An antibody Fv against an Imm33 domain protein

The target is an Imm33 domain-containing immunity protein from Actinomycetes, possibly shown here as a single domain. Its site spans helices, strands and loops, and mixes many acidic side chains with several arginines and some nonpolar surface.

Target sequence: MTDEDWPLLRKRVFVSRRSHEQGLRPGYVYREHPDDDRDSGWRALVGDETDREVDDPTNVLLQDLGFLLGRWPELRPVLETDPLNGSWAWDQRTGRYSRLPAE

Starting antibody: VH: EVQLVESGGGLVKPGGSLRLSCAASGFTVSDYFMHWVRQAPGKGLEWVSSIGTDPSRIYYADSVKGRFTISRDNSGNSLFLQMNSLRVEDTAVYYCARIGFRLGTRTSSDPKNNWGQGTLVTVSS VL: QSVLTQTPSASGTPGQRVTISCSGSRSDNNVYRAYWFQQFPGAAPQLLIYRADKRPSGVPARFSGSKSDTSASLAISGLRSEDEAHYYCAAYDYFEGAIVFGGGTKVTVL

Predicted structure:
């Protein structure tokens, strides 16, 4: 699938700098209301962030969603079929993302 | 008890320098996103500079870039603002602040919000 | 760079509801995660609302936040004389790494 075939991939995602800079798989991926048309609403964190880490917005950066998918292709089923308010965790045993229970 | 106490303000001529200090207690400065915010007399709040939990992540307002330097001293648990080439428009109360800015998460505590009392810097001939 | 615009003043009598607004440009939409600060004369600001509509522990429930497509609002219900203060919206600009403050709204209790 190319960017022409899937417009969502040209939208932005907030990604943990630890994933981008250190290559740590995003272990916790969720969608919230997009900020604007250019925002996919997807957020990709490592999953072990402390409260003080989450207070510091310099710990995340904006990426194209297609770059994230190209690096971690296992996200494709998550991005294709996610309902609103979904969150997903990486399951190392199965090599897939599993949907987390609703709060 | 969390406290932030600013010092180092005073009267200085244009072109001069001042160094502001912020002594923190009740938390470790290097663990948090930390800021300098200023307020000119009778005016609104203006962000000046921030330093991230990663100390390589330092940001400045365009109006102060190249003239001001934010830093911290982990041993003394303090935040600093070195102000060079001061101008009349830099006249303000300068606040040291710990303010957390968060993305949405499923569950989280409240973001931190602590401000000092401010220190007055007056730049005048 | 992002700009947050506030009306400069609002007023009400004790017991009334006062609403103040904060708007961003359509292109930056900063208001979805807006913060609100209260500042009394001679004092440092204090956080009232974060991420548009979340109230930190210890802030009275008469303060509430909301958002729409282009603006965030702070409402003070049951207005009291001690609510007379300046109120600032703020947001973090992830592109510039900057905190953006609105110009402030003075709330007067008549």
């Amino acid at each position: 699938m190319t960017d022409e075939d899937w417009p969502l991939l040209r939208k932005r995602v907030f990604v943990s700098r630890r994933s981008h800079e250190q290559g740590l798989r995003p272990g916790y991926v969720y969608r919230e209301h997009p900020d604007d048309d250019r925002d996919s609403g997807w957020r990709a964190l490592v999953g072990d962030e402390t409260d003080r880490e989450v207070d510091d917005p310099t710990n995340v950066l904006l990426q194209d969603l297609g770059f994230l998918l190209g690096r971690w292709p296992e996200l494709r089923p998550v991005l294709e079929t996610d309902p609103l308010n979904g969150s997903w965790a990486w399951d190392q045993r199965t090599g897939r993302y599993s949907r987390l229970p609703a709060e | 008890e969390v406290q932030l106490v600013e010092s180092g303000g005073g009267l200085v001529k244009p072109g001069g320098s001042l160094r502001l200090s912020c002594a923190a207690s009740g938390f470790t400065v290097s663990d948090y996103f930390m800021h300098w915010v200023r307020q000119a007399p009778g005016k609104g709040l203006e962000w000046v500079s921030s330093i991230g939990t990663d100390p390589s992540r330092i940001y400045y307002a365009d109006s102060v870039k190249g003239r001001f330097t934010i830093s911290r001293d982990n041993s003394g648990n303090s935040l600093f603002l070195q102000m060079n080439s001061l101008r009349v428009e830099d006249t303000a109360v300068y606040y040291c602040a710990r303010i957390g800015f968060r993305l949405g998460t499923r569950t989280s505590s409240d973001p931190k919000n602590n401000w000092g009392q401010g220190t007055l810097v007056t730049v005048s001939s | 760079q992002s700009v947050l615009t506030q009306t400069p003043s609002a007023s009400g009598t004790p017991g009334q509801r006062v609403t103040i607004s904060c708007s961003g440009s359509r292109s930056d939409n900063n208001v979805y995660r807006a913060y609100w600060f209260q500042q009394f004369p001679g004092a440092a600001p204090q956080l009232l609302i974060y991420r548009a509509d979340k109230r930190p522990s210890g802030v009275p429930a008469r303060f509430s936040g909301s958002k729409s497509d282009t603006s965030a609002s702070l409402a003070i219900s049951g207005l009291r004389s001690e609510d007379e203060a300046h109120y600032y919206c703020a947001a973090y600009d992830y592109f510039e790494g900057a905190i953006v403050f609105g110009g402030g709204t003075k709330v007067t209790v008549l």

The structures and binding effects described here, however plausible, are computed and have not been measured. Numbering runs sequentially along each chain. Each design is made from, and compared with, the best one so far, called the reference, which is initially the starting antibody.

The first design changes light-chain serine 27 to threonine and asparagine 29 to histidine, CDR-L1 residues that graze target Asp36 and Arg38, and Asp35, respectively. Against the reference, the predicted outcome is a wash. Thr27 still brushes Arg38, while His29 finds no steady partner. Such marginal contacts probably contribute little.

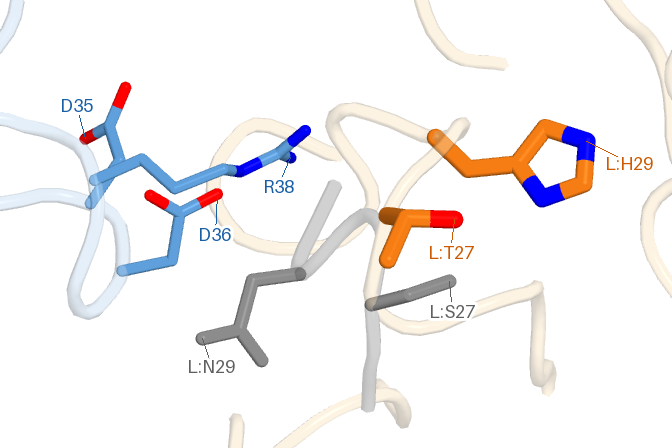
Light-chain serine 27 to threonine and asparagine 29 to histidine near Asp35, Asp36 and Arg38, with old side chains gray, new ones orange and target residues blue. Each close-up shows one of several predicted models, with close polar atoms joined by dashes; a bond that most other predictions lack is treated as absent in the text.

Heavy-chain glycine 52, in CDR-H2, lies lightly against target Asp56 and Thr58. Mutating it to glutamate is estimated to diminish binding. The glutamate hydrogen-bonds to Thr58 but brings negative charge close to Asp56, and heavy-chain Thr53 loses its hold on that aspartate. Repulsion and crowding are both plausible causes.

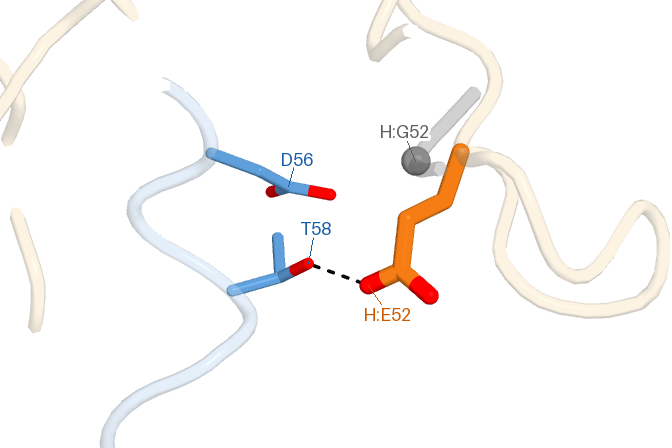
Heavy-chain glycine 52 to glutamate, with target Asp56 and Thr58.

In CDR-H3, heavy-chain leucine 103 to aspartate is paired with proline 111 to lysine. The leucine rests on target Phe14 and Val60, and the proline skims Asp55. The pair appears highly detrimental to predicted binding. Neither replacement makes a firm contact, and heavy-chain Arg102 loses its salt bridge to target Asp55. A carboxylate likely suits the nonpolar patch poorly, though either mutation could be responsible.

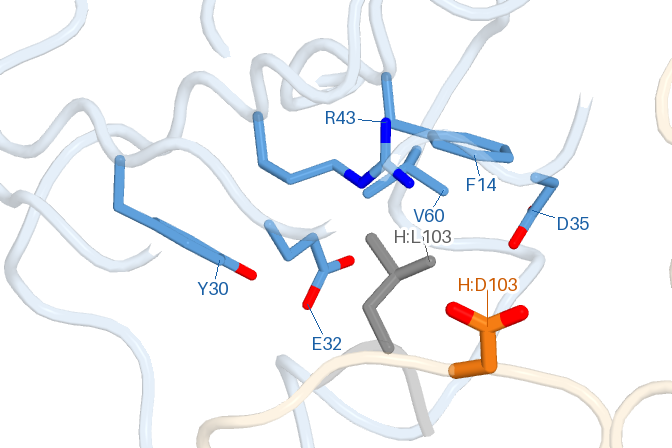
Heavy-chain leucine 103 to aspartate, with target Phe14, Glu32 and Val60.

Heavy-chain aspartate 31 to lysine and tyrosine 32 to phenylalanine alter CDR-H1 residues that lie against target Arg52, the aspartate forming a salt bridge. This variant is expected to bind on par with the reference. Both replacements keep the packing, and light-chain Arg26 gains a bridge to target Asp37. The lost bridge to Arg52 seems dispensable, or is compensated.

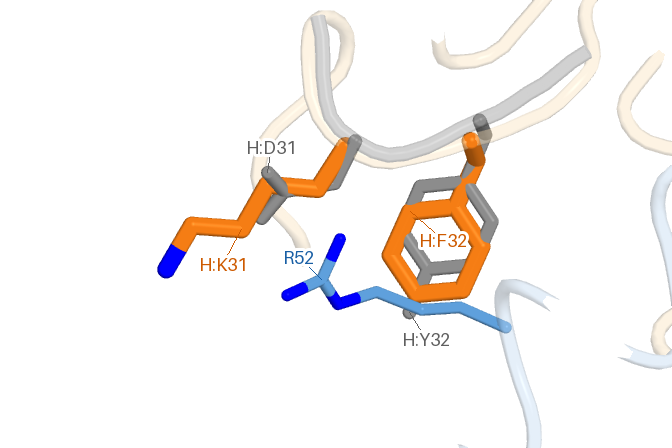
Heavy-chain aspartate 31 to lysine and tyrosine 32 to phenylalanine, with target Arg52.

Heavy-chain threonine 53 sits against target Asp56 and hydrogen-bonds to it through both backbone and side chain. Its mutation to lysine is predicted to be strongly affinity-reducing. The lysine hardly reaches Asp56, and heavy-chain Phe33, Arg57 and Tyr59 also lose contacts. Opposite charge, it seems, cannot replace a short, well-placed hydrogen-bonding group.

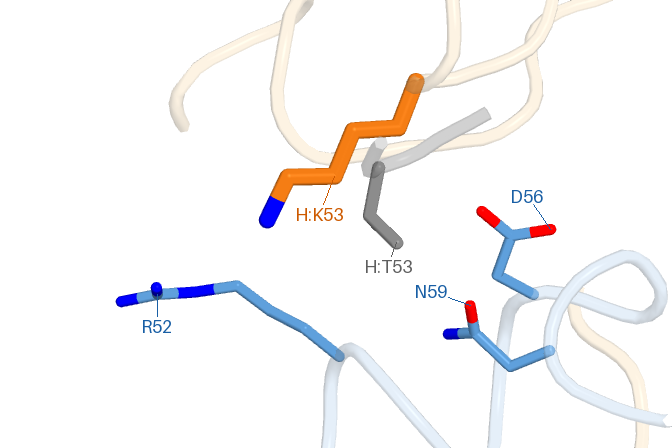
Heavy-chain threonine 53 to lysine, with target Arg52, Asp56 and Asn59.

Light-chain tyrosine 92 to tryptophan enlarges a CDR-L3 ring that rests on target Pro57. The computed outcome is a large loss relative to the reference. Tryptophan still meets Pro57, so the contacts do not explain the result, although the indole may be too bulky for this space.

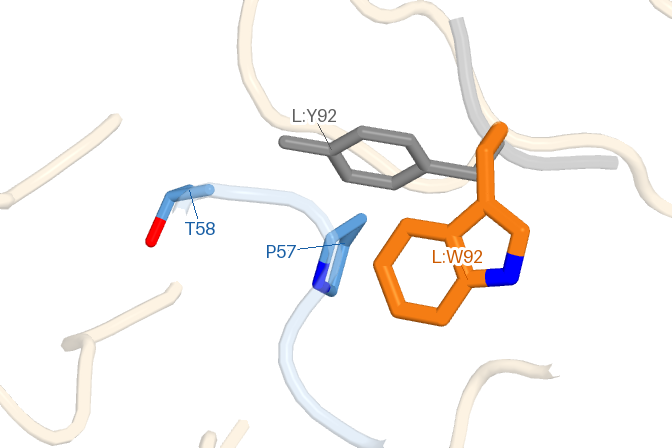
Light-chain tyrosine 92 to tryptophan, with target Pro57 and Thr58.

Heavy-chain glycine 52 to phenylalanine and threonine 53 to alanine revisit the CDR-H2 residues facing target Asp56. Together they are estimated to weaken binding. The new ring covers target Asp56, Pro57 and Thr58, but the threonine's hydrogen bonds vanish and heavy-chain Phe33 and Tyr59 lose Thr58. As with glutamate, filling position 52 seems to cost existing contacts, though the alanine may share the blame.

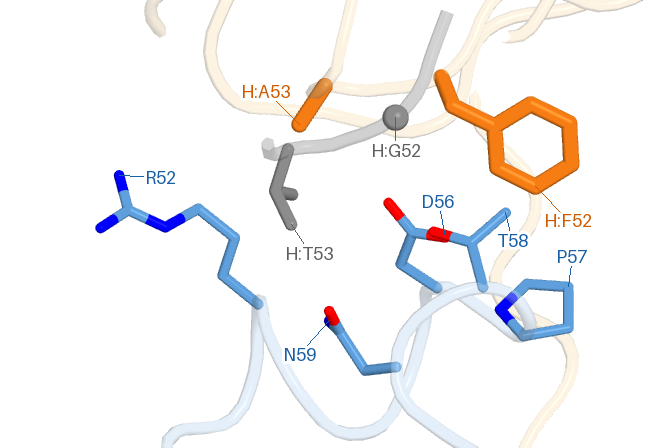
Heavy-chain glycine 52 to phenylalanine and threonine 53 to alanine, with target Asp56, Pro57 and Thr58.

Heavy-chain phenylalanine 33 to arginine comes with arginine 102 to phenylalanine. The original ring spans target Asp56, Pro57 and Thr58, while the original arginine contacts Val54 and salt-bridges to Asp55. In the prediction, the exchange appears severely detrimental. No reliable bound arrangement emerges, so new contacts cannot be described. Removing central packing and a charge pair at once probably undermines the interface.

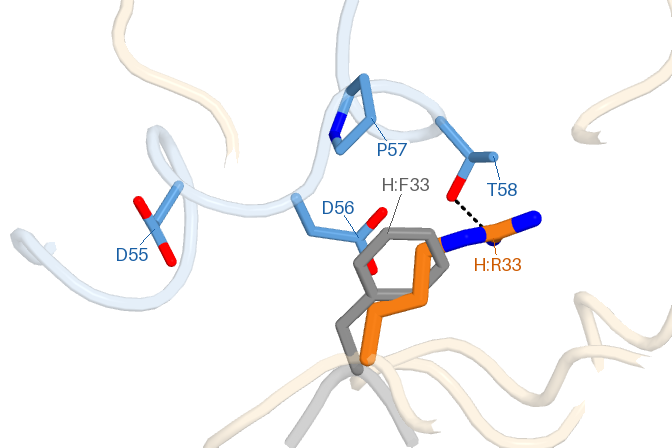
Heavy-chain phenylalanine 33 to arginine, with target Asp55 through Thr58.

Heavy-chain leucine 103 to isoleucine, at target Phe14 and Val60, accompanies light-chain phenylalanine 95 to glutamine, at target Leu62. Binding is expected to match the reference. Isoleucine keeps both nonpolar contacts, as the earlier aspartate did not. Glutamine lets go of Leu62, suggesting that this contact matters little here.

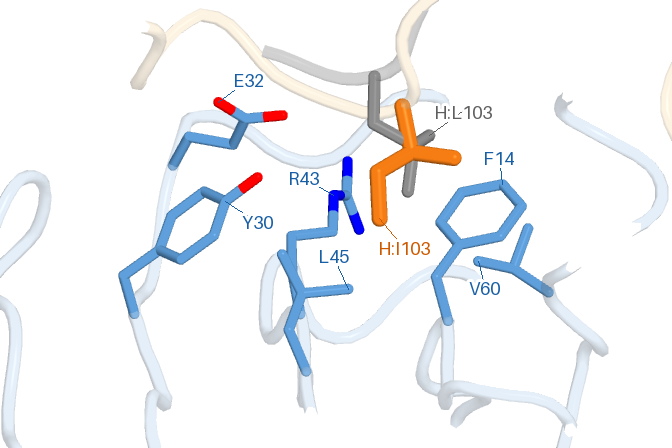
Heavy-chain leucine 103 to isoleucine, with target Phe14 and Val60.

Light-chain tyrosine 94 to phenylalanine removes the hydroxyl from a ring lying on target Phe14, Pro57 and Val60. The mutation is predicted to be affinity-reducing. The ring keeps these partners and adds Leu62, but heavy-chain Ser109 and Lys112 lose hydrogen bonds to target Asp51 and Asp55. The hydroxyl has no evident target partner, so its role may be indirect.

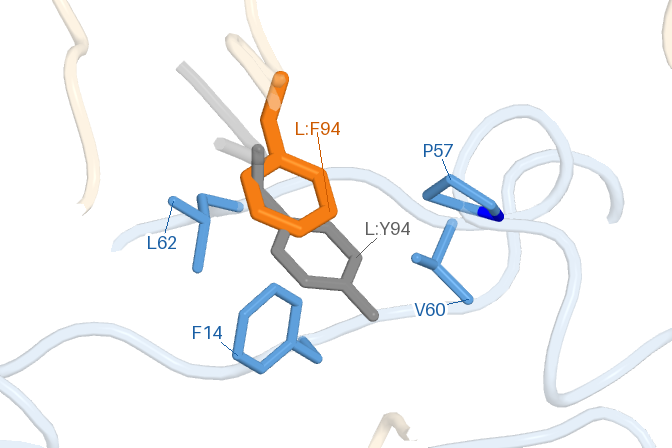
Light-chain tyrosine 94 to phenylalanine, with target Phe14, Pro57, Val60 and Leu62.

Heavy-chain aspartate 31 to tyrosine, at the salt bridge with target Arg52, is combined with glycine 100 to alanine, which grazes target Asp55. The modelled outcome is a heavy loss. Tyrosine keeps only the packing on Arg52, alanine presses against Asp55, and CDR-H3 contacts rearrange. Since the lysine variant tolerated losing that bridge, the added methyl at position 100 is a suspect, though it is not tested alone.

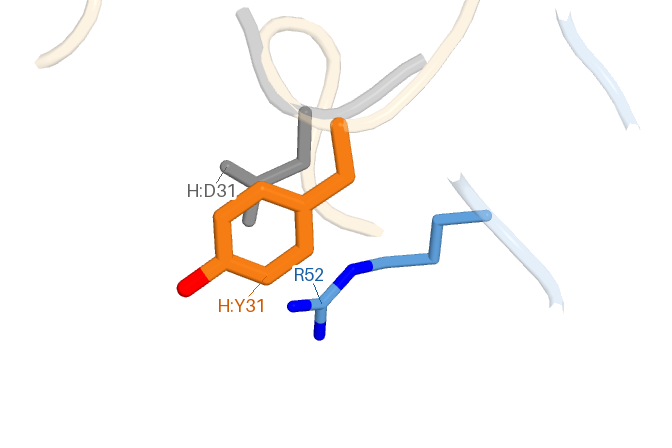
Heavy-chain aspartate 31 to tyrosine, with target Arg52.

Heavy-chain aspartate 54 to tyrosine, at the fringe of target Asp56, is joined by light-chain tyrosine 92 to phenylalanine, on target Pro57. Estimated binding is essentially unchanged. Tyr54 only brushes target Asn59, and Phe92 stays on Pro57. Alongside the tryptophan result, this suggests that ring size matters more than the hydroxyl at position 92.

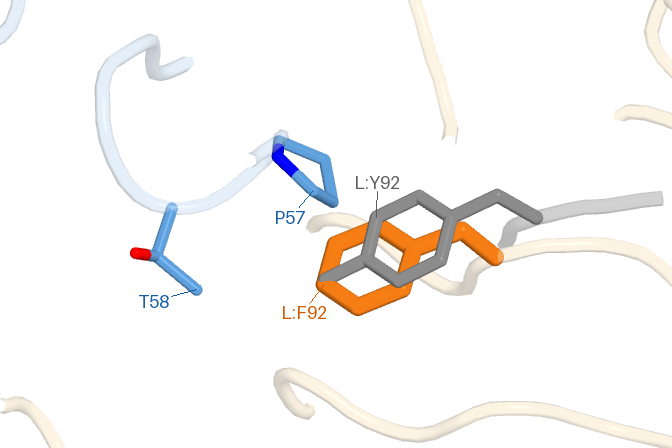
Light-chain tyrosine 92 to phenylalanine, with target Pro57 and Thr58.

Heavy-chain glycine 104 to aspartate is paired with light-chain glycine 97 to arginine. The first glycine hydrogen-bonds through its backbone to target Glu32, and the second has no stable contact. The pair appears beneficial to predicted binding, and this design becomes the reference. Arg97 hydrogen-bonds to the backbone of target Pro57 and Val60, while Asp104 lies against Leu45, and heavy-chain Leu103 gains contacts with target Tyr30 and Arg43. These additions may outweigh the like charges now nearby, target Arg17 for the arginine and Glu49 for the aspartate, but neither mutation can be credited alone.

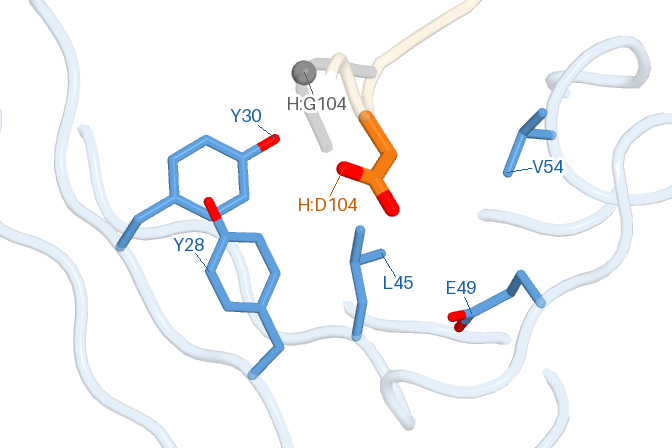
Heavy-chain glycine 104 to aspartate, with target Tyr30, Leu45 and Glu49 and the old antibody overlaid on the new pose.

Light-chain isoleucine 99 to valine shortens a CDR-L3 residue with no steady target partner. The variant is expected to bind like the new reference. Valine also stays clear of the target, which probably explains the indifference.

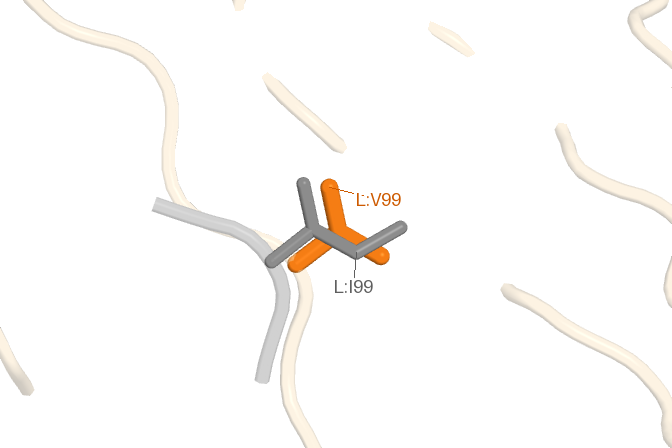
Light-chain isoleucine 99 to valine, with no target residue close enough to draw.

Light-chain asparagine 29 now makes a backbone-to-backbone hydrogen bond with target Asp35. Mutating it to tyrosine is predicted to be affinity-neutral. That bond is lost and the tyrosine merely skims Asp36, while light-chain Asp28 gains a salt bridge to target Arg38. As with histidine, this edge of the interface seems accommodating.

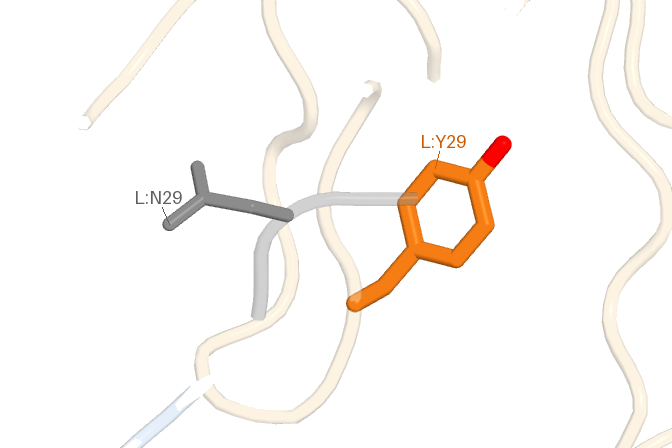
Light-chain asparagine 29 to tyrosine, with the old antibody overlaid on the new pose and no target residue close enough to draw.

Light-chain arginine 33 to lysine alters a CDR-L1 residue that salt-bridges to target Glu32 and Asp35, close to the positive Arg43. The predicted outcome is a gain, making this design the reference. Lysine keeps only the Asp35 bridge and remains near Arg43, while light-chain Asn29 settles against Asp35. The smaller charged group may fit better, but the contacts offer no clear explanation.

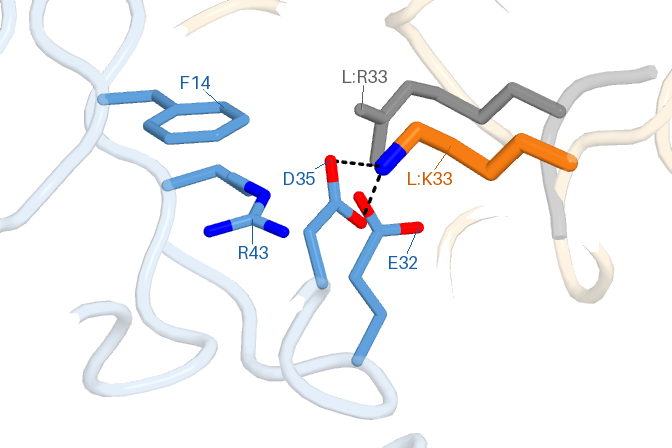
Light-chain arginine 33 to lysine, with target Glu32, Asp35 and Arg43.

Heavy-chain phenylalanine 101 to tryptophan is combined with proline 111 to lysine. The phenylalanine rests on target Pro57 and shares a backbone hydrogen bond with Asp55, which the proline grazes. The pair is estimated to diminish binding. Tryptophan keeps both contacts, and Lys111 and heavy-chain Arg102 gain salt bridges to target Asp55 and Asp51, respectively. Extra bulk or a less rigid loop might offset these additions; both designs lacking this proline fare poorly, though each carries a second mutation.

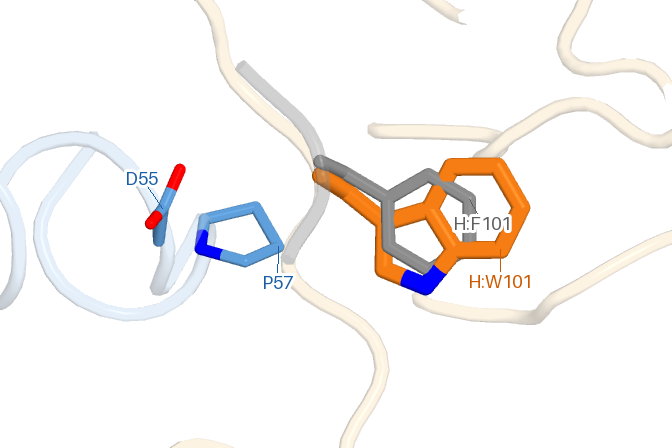
Heavy-chain phenylalanine 101 to tryptophan, with target Asp55 and Pro57.

The best design carries heavy-chain glycine 104 to aspartate, light-chain glycine 97 to arginine and light-chain arginine 33 to lysine. It is predicted to bind far better than the starting antibody, with a confidently modelled interface.

Final antibody: VH: EVQLVESGGGLVKPGGSLRLSCAASGFTVSDYFMHWVRQAPGKGLEWVSSIGTDPSRIYYADSVKGRFTISRDNSGNSLFLQMNSLRVEDTAVYYCARIGFRLDTRTSSDPKNNWGQGTLVTVSS VL: QSVLTQTPSASGTPGQRVTISCSGSRSDNNVYKAYWFQQFPGAAPQLLIYRADKRPSGVPARFSGSKSDTSASLAISGLRSEDEAHYYCAAYDYFERAIVFGGGTKVTVL

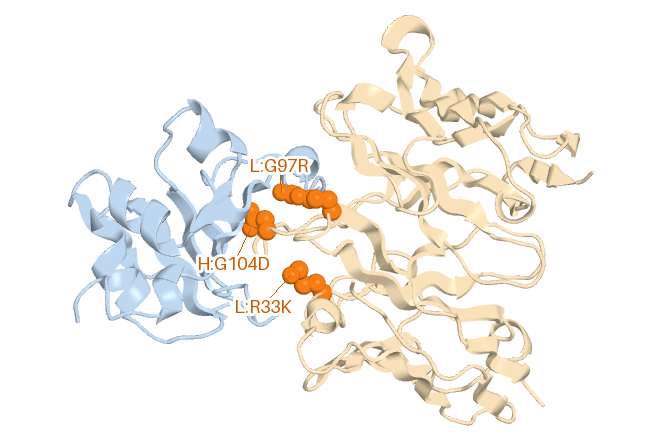
The final complex, with the target pale blue, the antibody pale orange and side chains that differ from the start as orange spheres.

The predictions favor a close fit around target Asp55 through Val60. Pro57 is best surrounded by single aromatic rings: heavy-chain Phe33 and Phe101, tyrosine or phenylalanine at light-chain 92, and tyrosine specifically at light-chain 94. Target Asp56 is served by heavy-chain Thr53, with glycine beside it at 52, and target Asp55 by heavy-chain Arg102. The models also prefer lysine at light-chain 33 for target Asp35, an aliphatic residue at heavy-chain 103, and light-chain Arg97 together with heavy-chain Asp104.

They disfavor designs that put tryptophan against target Pro57, enlarge heavy-chain glycine 52 or 100, replace heavy-chain Thr53 or Pro111, or place aspartate at heavy-chain 103, although several of these verdicts rest on paired mutations. Added positive charge is no guarantee on this acidic surface, and the peripheral light-chain positions 27, 29 and 99 appear to offer little.